The starting design was a 116-residue nanobody (VHH) set against a largely helical surface of its target, a DNA-binding FrmR family transcriptional regulator.

Target sequence: MTTQPHTPTQATTAAPTRGYTATKDQLLTRIRRIEGQVRGIEKMVEDDRYCIDVLTQISAIQAALDKVGLGLLDGHARHCMHEGAEQGRSDQMATEMMAAVGRLMKRG

Starting design: EVQLVESGGGLVQPGRSLTLSCAASGFAVSNAVLGWYRQAPGKQRELVAAILRDGTLYADSVKGRFTISRDNAKNSIYLQMNSLRPEDTALYYCAAIDLGTAARYWGQGTQVTVSS

Folding the sequences together gives this model.
Amino acid sequence: MTTQPHTPTQATTAAPTRGYTATKDQLLTRIRRIEGQVRGIEKMVEDDRYCIDVLTQISAIQAALDKVGLGLLDGHARHCMHEGAEQGRSDQMATEMMAAVGRLMKRG
Amino acid sequence: EVQLVESGGGLVQPGRSLTLSCAASGFAVSNAVLGWYRQAPGKQRELVAAILRDGTLYADSVKGRFTISRDNAKNSIYLQMNSLRPEDTALYYCAAIDLGTAARYWGQGTQVTVSS
């Protein structure tokens, strides 16, 4: 997934794979677990399971996704504040981070 | 149980300062995304300041006047509000996302009224 904001930009000096490899592997492991949980919901619906049991599993998936989102926010904020200051984009990145924090606060 | 309890609101004259406090219990402020929201009558709640583990963020309307901070030893969050204006009048809420659990917490709010 590469949702680039508006123009292709590839000039980053921070991006050998070394510094984020463990974080990326942890994120992918969590995402793969979530994929399995979603397939589990599909099977529960196929098997006509009680709707409250399905809703409980949906809530568990939502919590797991929130943890992935928080991990991305925390790691991205550190990286963006450092890189944004160097590239003169601090105001734009602060605005984007405020919106991201606002979205996560509203979920529940 | 988790609680966020705000204090420090009141009636102040324009140009004066206030410090809001938010005492947290049941989670560590050092491992959380923390924020102050405000809601004026008839308006939507807006995020005015946030503190992450590695930095602080401010809405443009308060930048340079408000400062968010935390004290890990007291497990508390603060909002220093300087150069207050009538448009800062609102109910101010402390809010948190625990990074360990992703759980979200809100306080009940403290009223700030800025008028002559």

All structures and binding outcomes here were predicted by computer, not measured. Residues are numbered sequentially along each chain, not by an antibody scheme.

The binder's framework residues Y37 and L47, CDR2 residues L52 and L57, and CDR3 residues A95, I97 and L99 covered a hydrophobic patch of target L70, L73, A94, M97, M98, V101, L104 and M105. Binder R53, K63 and R104 formed salt bridges with target D74, D91 and D66, respectively. This design was the initial running best.

## Mutant 1: D54I and G100E

In CDR2, D54 lay against target R78 and near the like charge of D74, while CDR3's G100 grazed target K67. D54I with G100E appeared to have no effect on predicted binding. No reliable pose emerged to explain this, and neither mutation was kept.

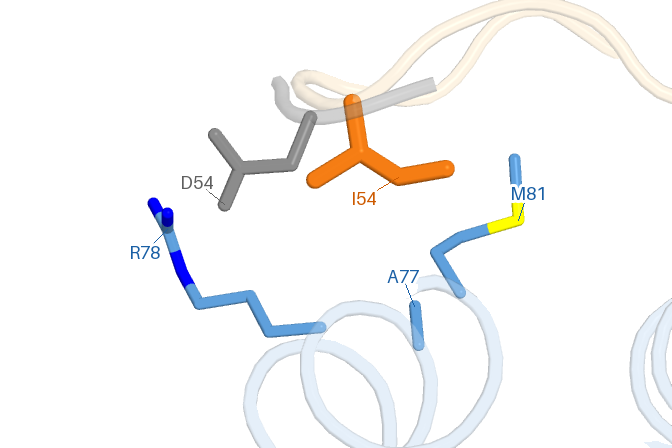
D54I beside target A77, R78 and M81, with the old side chain gray, the new one orange and target residues blue. These views use one predicted model apiece and draw its polar contacts as dashes; only those that persist from model to model count as bonds in the text.

## Mutant 2: V33L

V33 in CDR1 only brushed target L73, V101 and M105. With V33L, the binder was predicted to end up binding about as well as before. Its placement was too uncertain to assign the leucine any contacts, and the starting design stood.

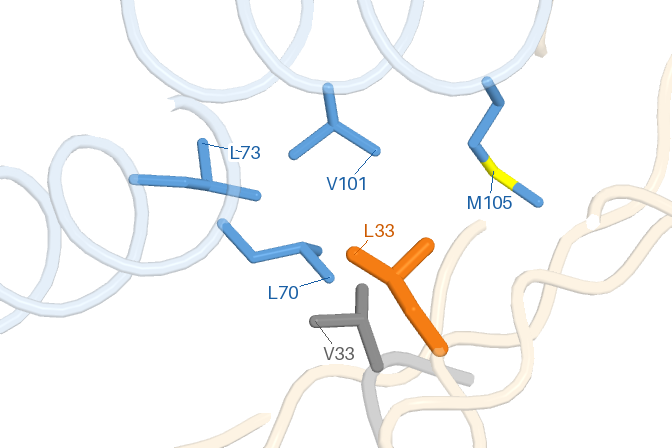
V33L with target L70, L73, V101 and M105.

## Mutant 3: G100D and A103G

In CDR3, G100 skimmed target K67, and A103 had no lasting contact. Predicted binding, given G100D and A103G, stayed level. D100 made a backbone hydrogen bond to target K67 without evident net benefit, so the pair was set aside.

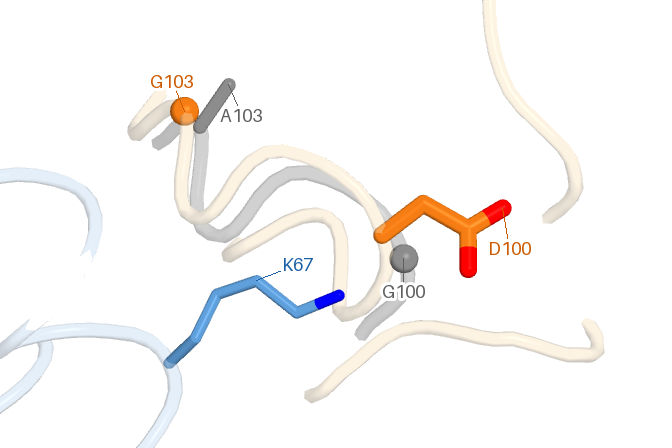
G100D and A103G with target K67.

## Mutant 4: D54P and L99R

D54 sat on target R78 close to D74, and L99 rested on target L70. D54P with L99R appeared to improve predicted binding, making this the running best. P54 packed against target A77, R78 and M81, while R99 replaced binder R53 as the salt-bridge partner of target D74. Relief of charge repulsion and broader packing may have helped, but neither mutation was tested alone.

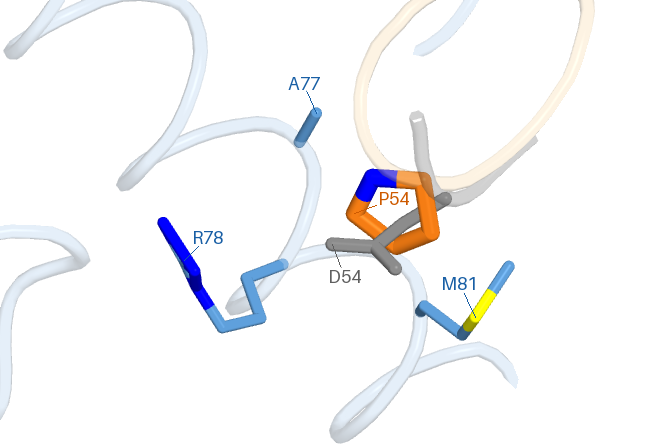
D54P with target A77, R78 and M81.

## Mutant 5: R99A

R99A removed the arginine paired with target D74. The binder ended up, by prediction, binding about as well as before. A99 scarcely reached target L70, but binder R53 regained its bridge to target D74, which may have compensated. R99 stayed.

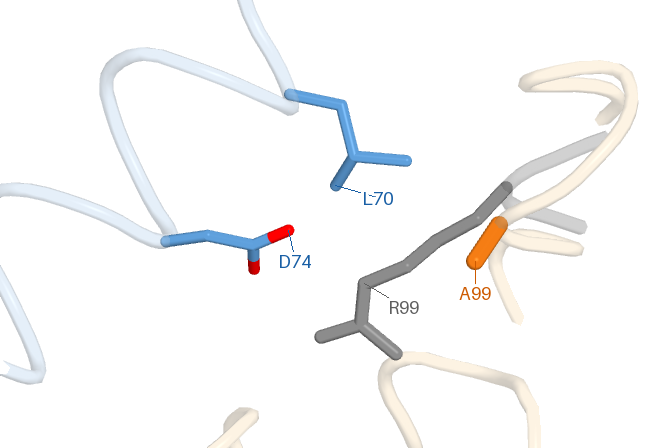
R99A with target L70 and D74.

## Mutant 6: Y58M and R104V

Y58 in CDR2 grazed target M98. R104 in CDR3 bridged to target D66, hydrogen-bonded to the target's L104 backbone and lay along its M105, R107 and G108. Given Y58M and R104V, computed binding dropped. M58 remained marginal and V104 touched only target M105, suggesting that the arginine's polar contacts were missed, though the mutations were not separated.

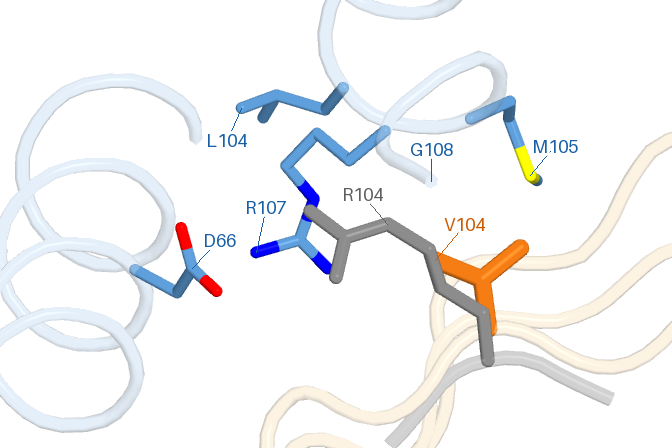
R104V with target D66, L104, M105, R107 and G108.

## Mutant 7: I97V and R99Y

I97 contacted target L70, L104 and M105, and R99 paired with target D74. I97V with R99Y appeared to impair modelled binding. The shorter V97 lost target L104, while Y99 leaned on target L70 with no salt bridge. Either loss could have been responsible.

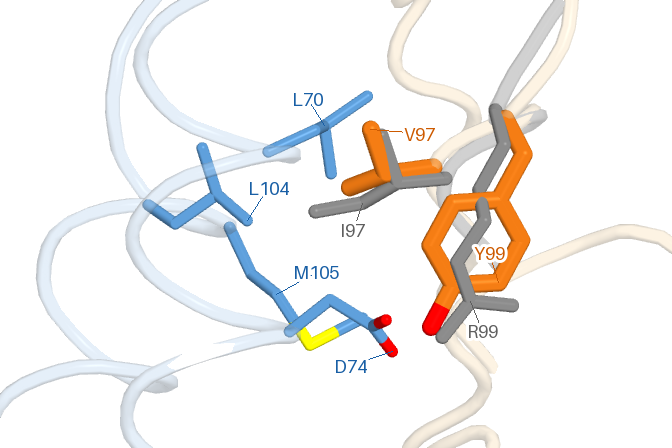
I97V and R99Y with target L70, D74, L104 and M105.

## Mutant 8: G100S

In the running best, G100 made a backbone hydrogen bond to target K67. With G100S, the binder was expected to bind about as well as before. The bond persisted, presumably because it needed no particular side chain. Glycine was retained.

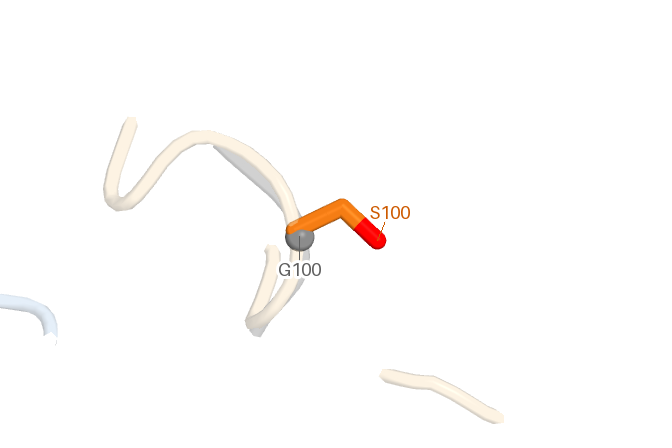
G100S, with no target residue near enough to be drawn.

## Mutant 9: R99K

R99K offered target D74 a lysine in place of its arginine partner. Predicted binding dropped. K99 kept the salt bridge, although binder P54 lost contact with target M81. Since alanine had been tolerated, the contacts gave no clear explanation.

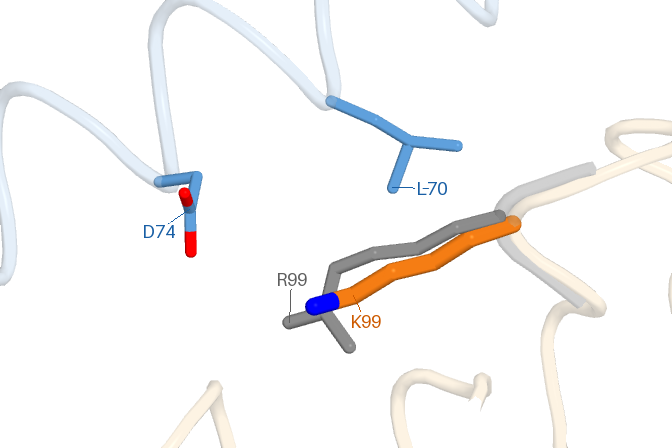
R99K with target L70 and D74.

## Mutant 10: I97Y and A102N

In CDR3, I97 lay on target L70, L104 and M105, and A102 on target D66. I97Y with A102N appeared to weaken predicted binding. Y97 traded target M105 for D66, N102 only skimmed target A63 and K67, and binder G100 lost its hydrogen bond. One or both larger side chains may have displaced the loop.

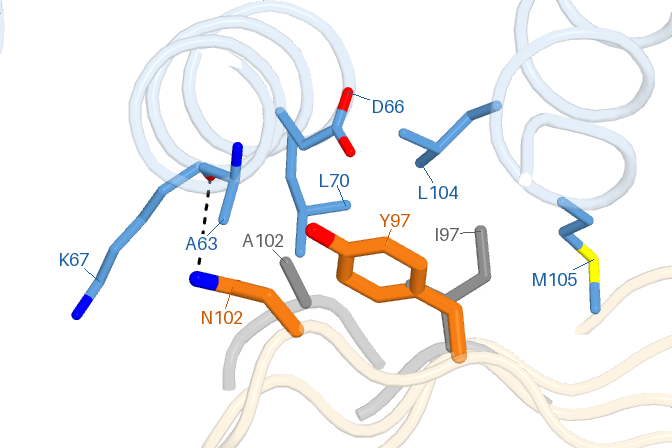
I97Y and A102N with target A63, D66, K67, L70, L104 and M105.

## Mutant 11: T101S

T101 in CDR3 made glancing contact with target K67. As for T101S, the modelled binder ended up binding much as before. S101 had no consistent contact, suggesting a peripheral position, and was not carried forward.

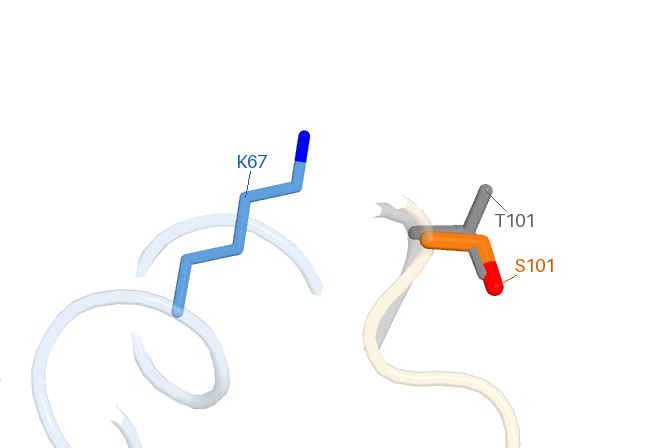
T101S with target K67.

## Mutant 12: Y58T and A59F

CDR2's Y58 and A59 each brushed target M98. Given Y58T and A59F, predicted binding fell. T58 stayed marginal, F59 packed against target M98, and binder R53 and D60 gained polar contacts with target D74 and T95, respectively. These gains left the decline unexplained.

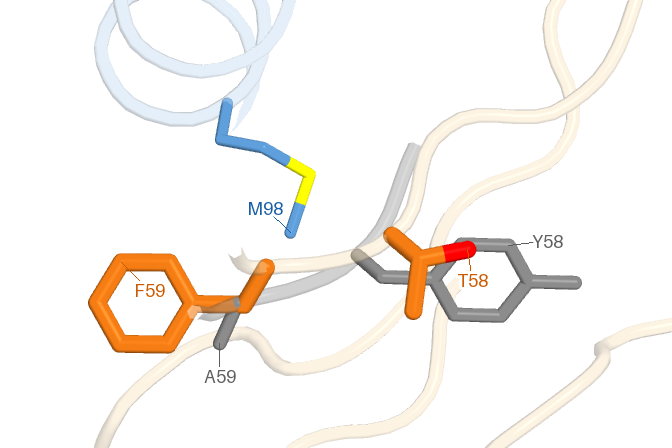
Y58T and A59F with target M98.

## Mutant 13: A28R and R99I

A28 in CDR1 had no stable contact, whereas R99 bridged to target D74. A28R with R99I appeared to impair computed binding. R28 found no partner, and I99 hardly reached target L70. Binder R53 approached the like charge of target R78 instead of restoring the bridge, which may explain the contrast with R99A, though A28R could have contributed.

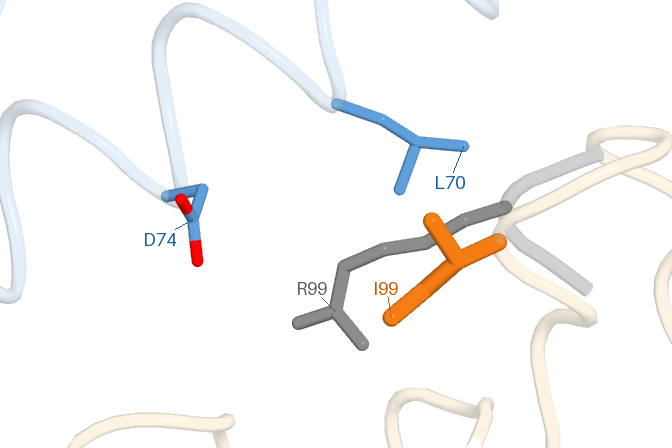
R99I with target L70 and D74.

## Mutant 14: P54E

P54 rested on target A77, R78 and M81. With P54E, the binder ended up with similar predicted binding. E54 kept that packing and added a salt bridge to target R78, so reaching this patch may have mattered more than charge. Proline stayed.

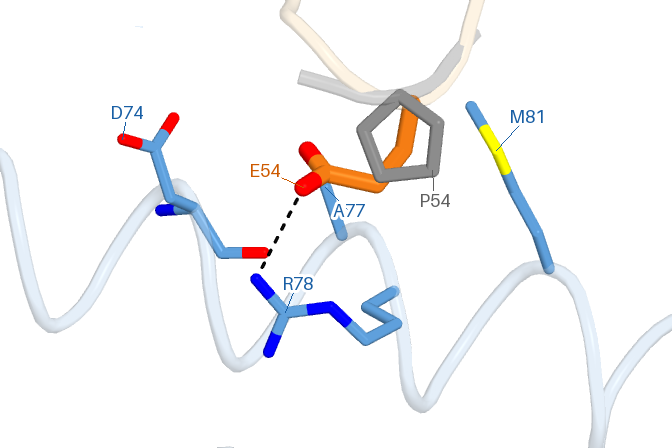
P54E with target D74, A77, R78 and M81.

## Mutant 15: R104Y

R104Y replaced the arginine that held the target's D66 side chain and L104 backbone. Predicted binding dropped sharply. No dependable pose was found, but tyrosine cannot form the salt bridge, a likely cost shared with the earlier valine.

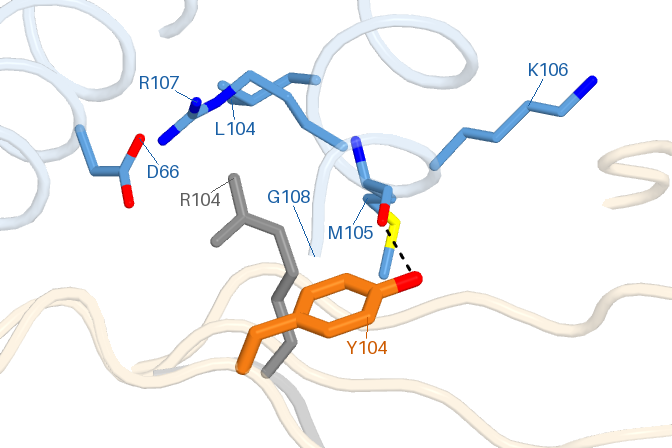
R104Y with target D66, L104, M105, K106, R107 and G108.

## Mutant 16: V33L

In the running best, which carried D54P and L99R, V33 lightly touched target L70, L73 and V101. V33L appeared to improve predicted binding and was kept. L33 packed against all three and target M105, probably filling space that valine left open. The same mutation had been neutral in the starting design, so its value seemed to depend on the intervening changes.

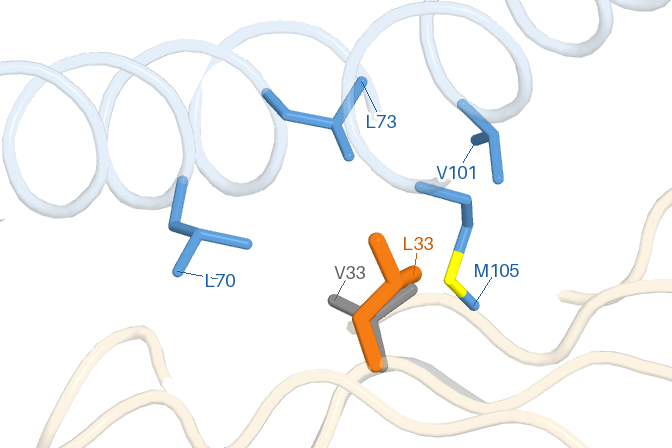
V33L with target L70, L73, V101 and M105.

## Mutant 17: Y58G and I97L

Y58 grazed target M98, and I97 sat on target L70, L104 and M105. With Y58G and I97L, the binder was predicted to bind better and became the running best. G58 remained marginal, and L97 kept target L70 and L104. Binder K63 gained a bridge to target D91, and binder R99 settled against target L70. Leucine's shape or the removal of tyrosine's bulk may have eased the fit, but neither was isolated.

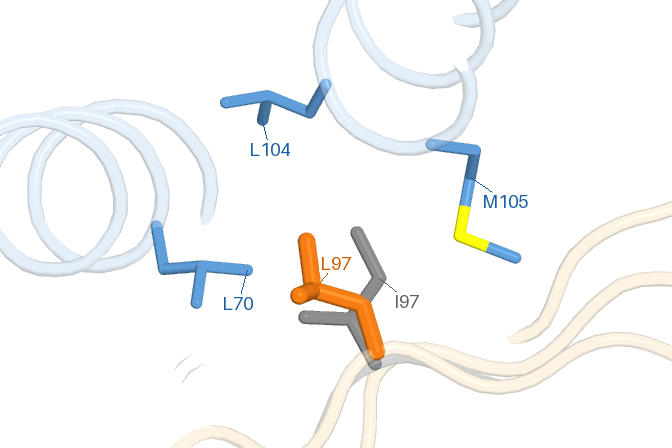
I97L with target L70, L104 and M105.

## Mutant 18: L97T

L97 spanned target L70 and L104. Given L97T, modelled binding dropped. T97 reached only target L70, and was probably too short and polar for this hydrophobic site.

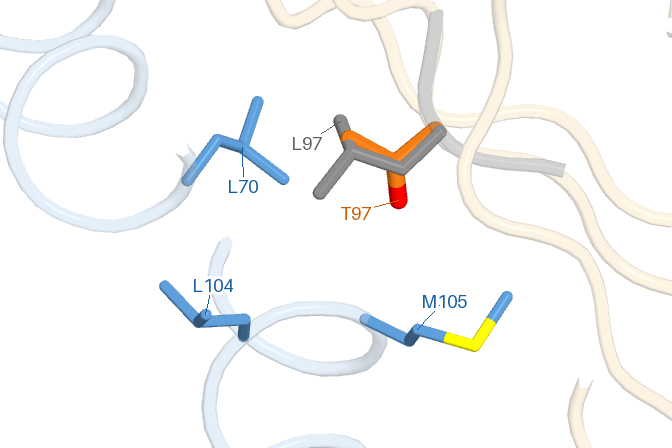
L97T with target L70, L104 and M105.

## Mutant 19: A102W

A102 nestled against target A63 and D66. A102W appeared to impair predicted binding severely. W102 additionally touched target K67 and L70, but binder L33, L52 and K63 lost their respective contacts with target L73, A77 and D91. The large ring probably shifted the binder on the target.

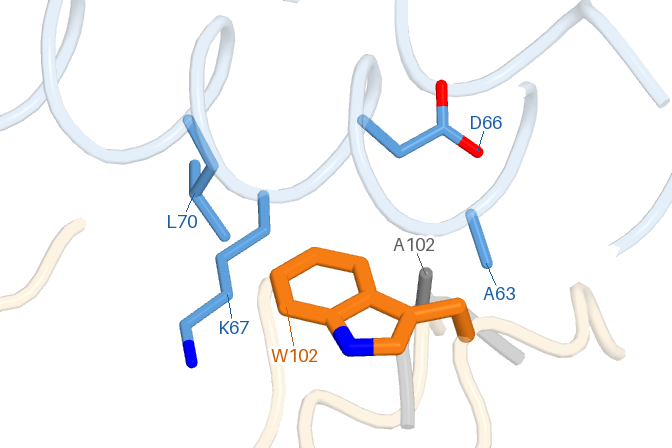
A102W with target A63, D66, K67 and L70.

## The final design and the target's preferences

Mutant 17 was the overall best, carrying V33L, D54P, Y58G, I97L and L99R. It was predicted to bind far better than the start, with moderate confidence in the modelled interface.

Final design: EVQLVESGGGLVQPGRSLTLSCAASGFAVSNALLGWYRQAPGKQRELVAAILRPGTLGADSVKGRFTISRDNAKNSIYLQMNSLRPEDTALYYCAALDRGTAARYWGQGTQVTVSS

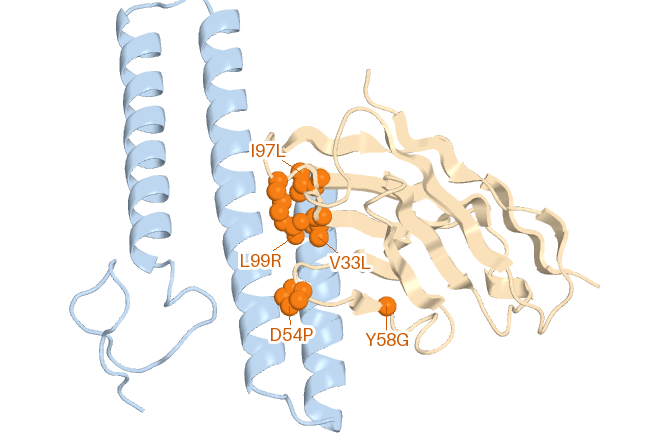
The final complex, with the target pale blue, the binder pale orange and side chains that differ from the start as orange spheres.

The predictions favored medium-sized aliphatic side chains over the target's leucine- and methionine-rich patch. Binder L33 and L97 filled that role, supported by Y37, L47, L52 and L57, which were never varied. At binder position 54, proline or glutamate served to cover target A77, R78 and M81.

Around this core, they favored basic partners for the target's aspartates, most clearly binder R104 for target D66, with binder K63 pairing with target D91. Target D74 was served by an arginine at binder position 99 or 53, whereas lysine at 99 fared worse. Binder positions 100 and 101 tolerated serine.

The predictions argued against replacing binder R104, putting a short side chain at 97 or adding bulk at 102, where alanine suited the apparently tight space.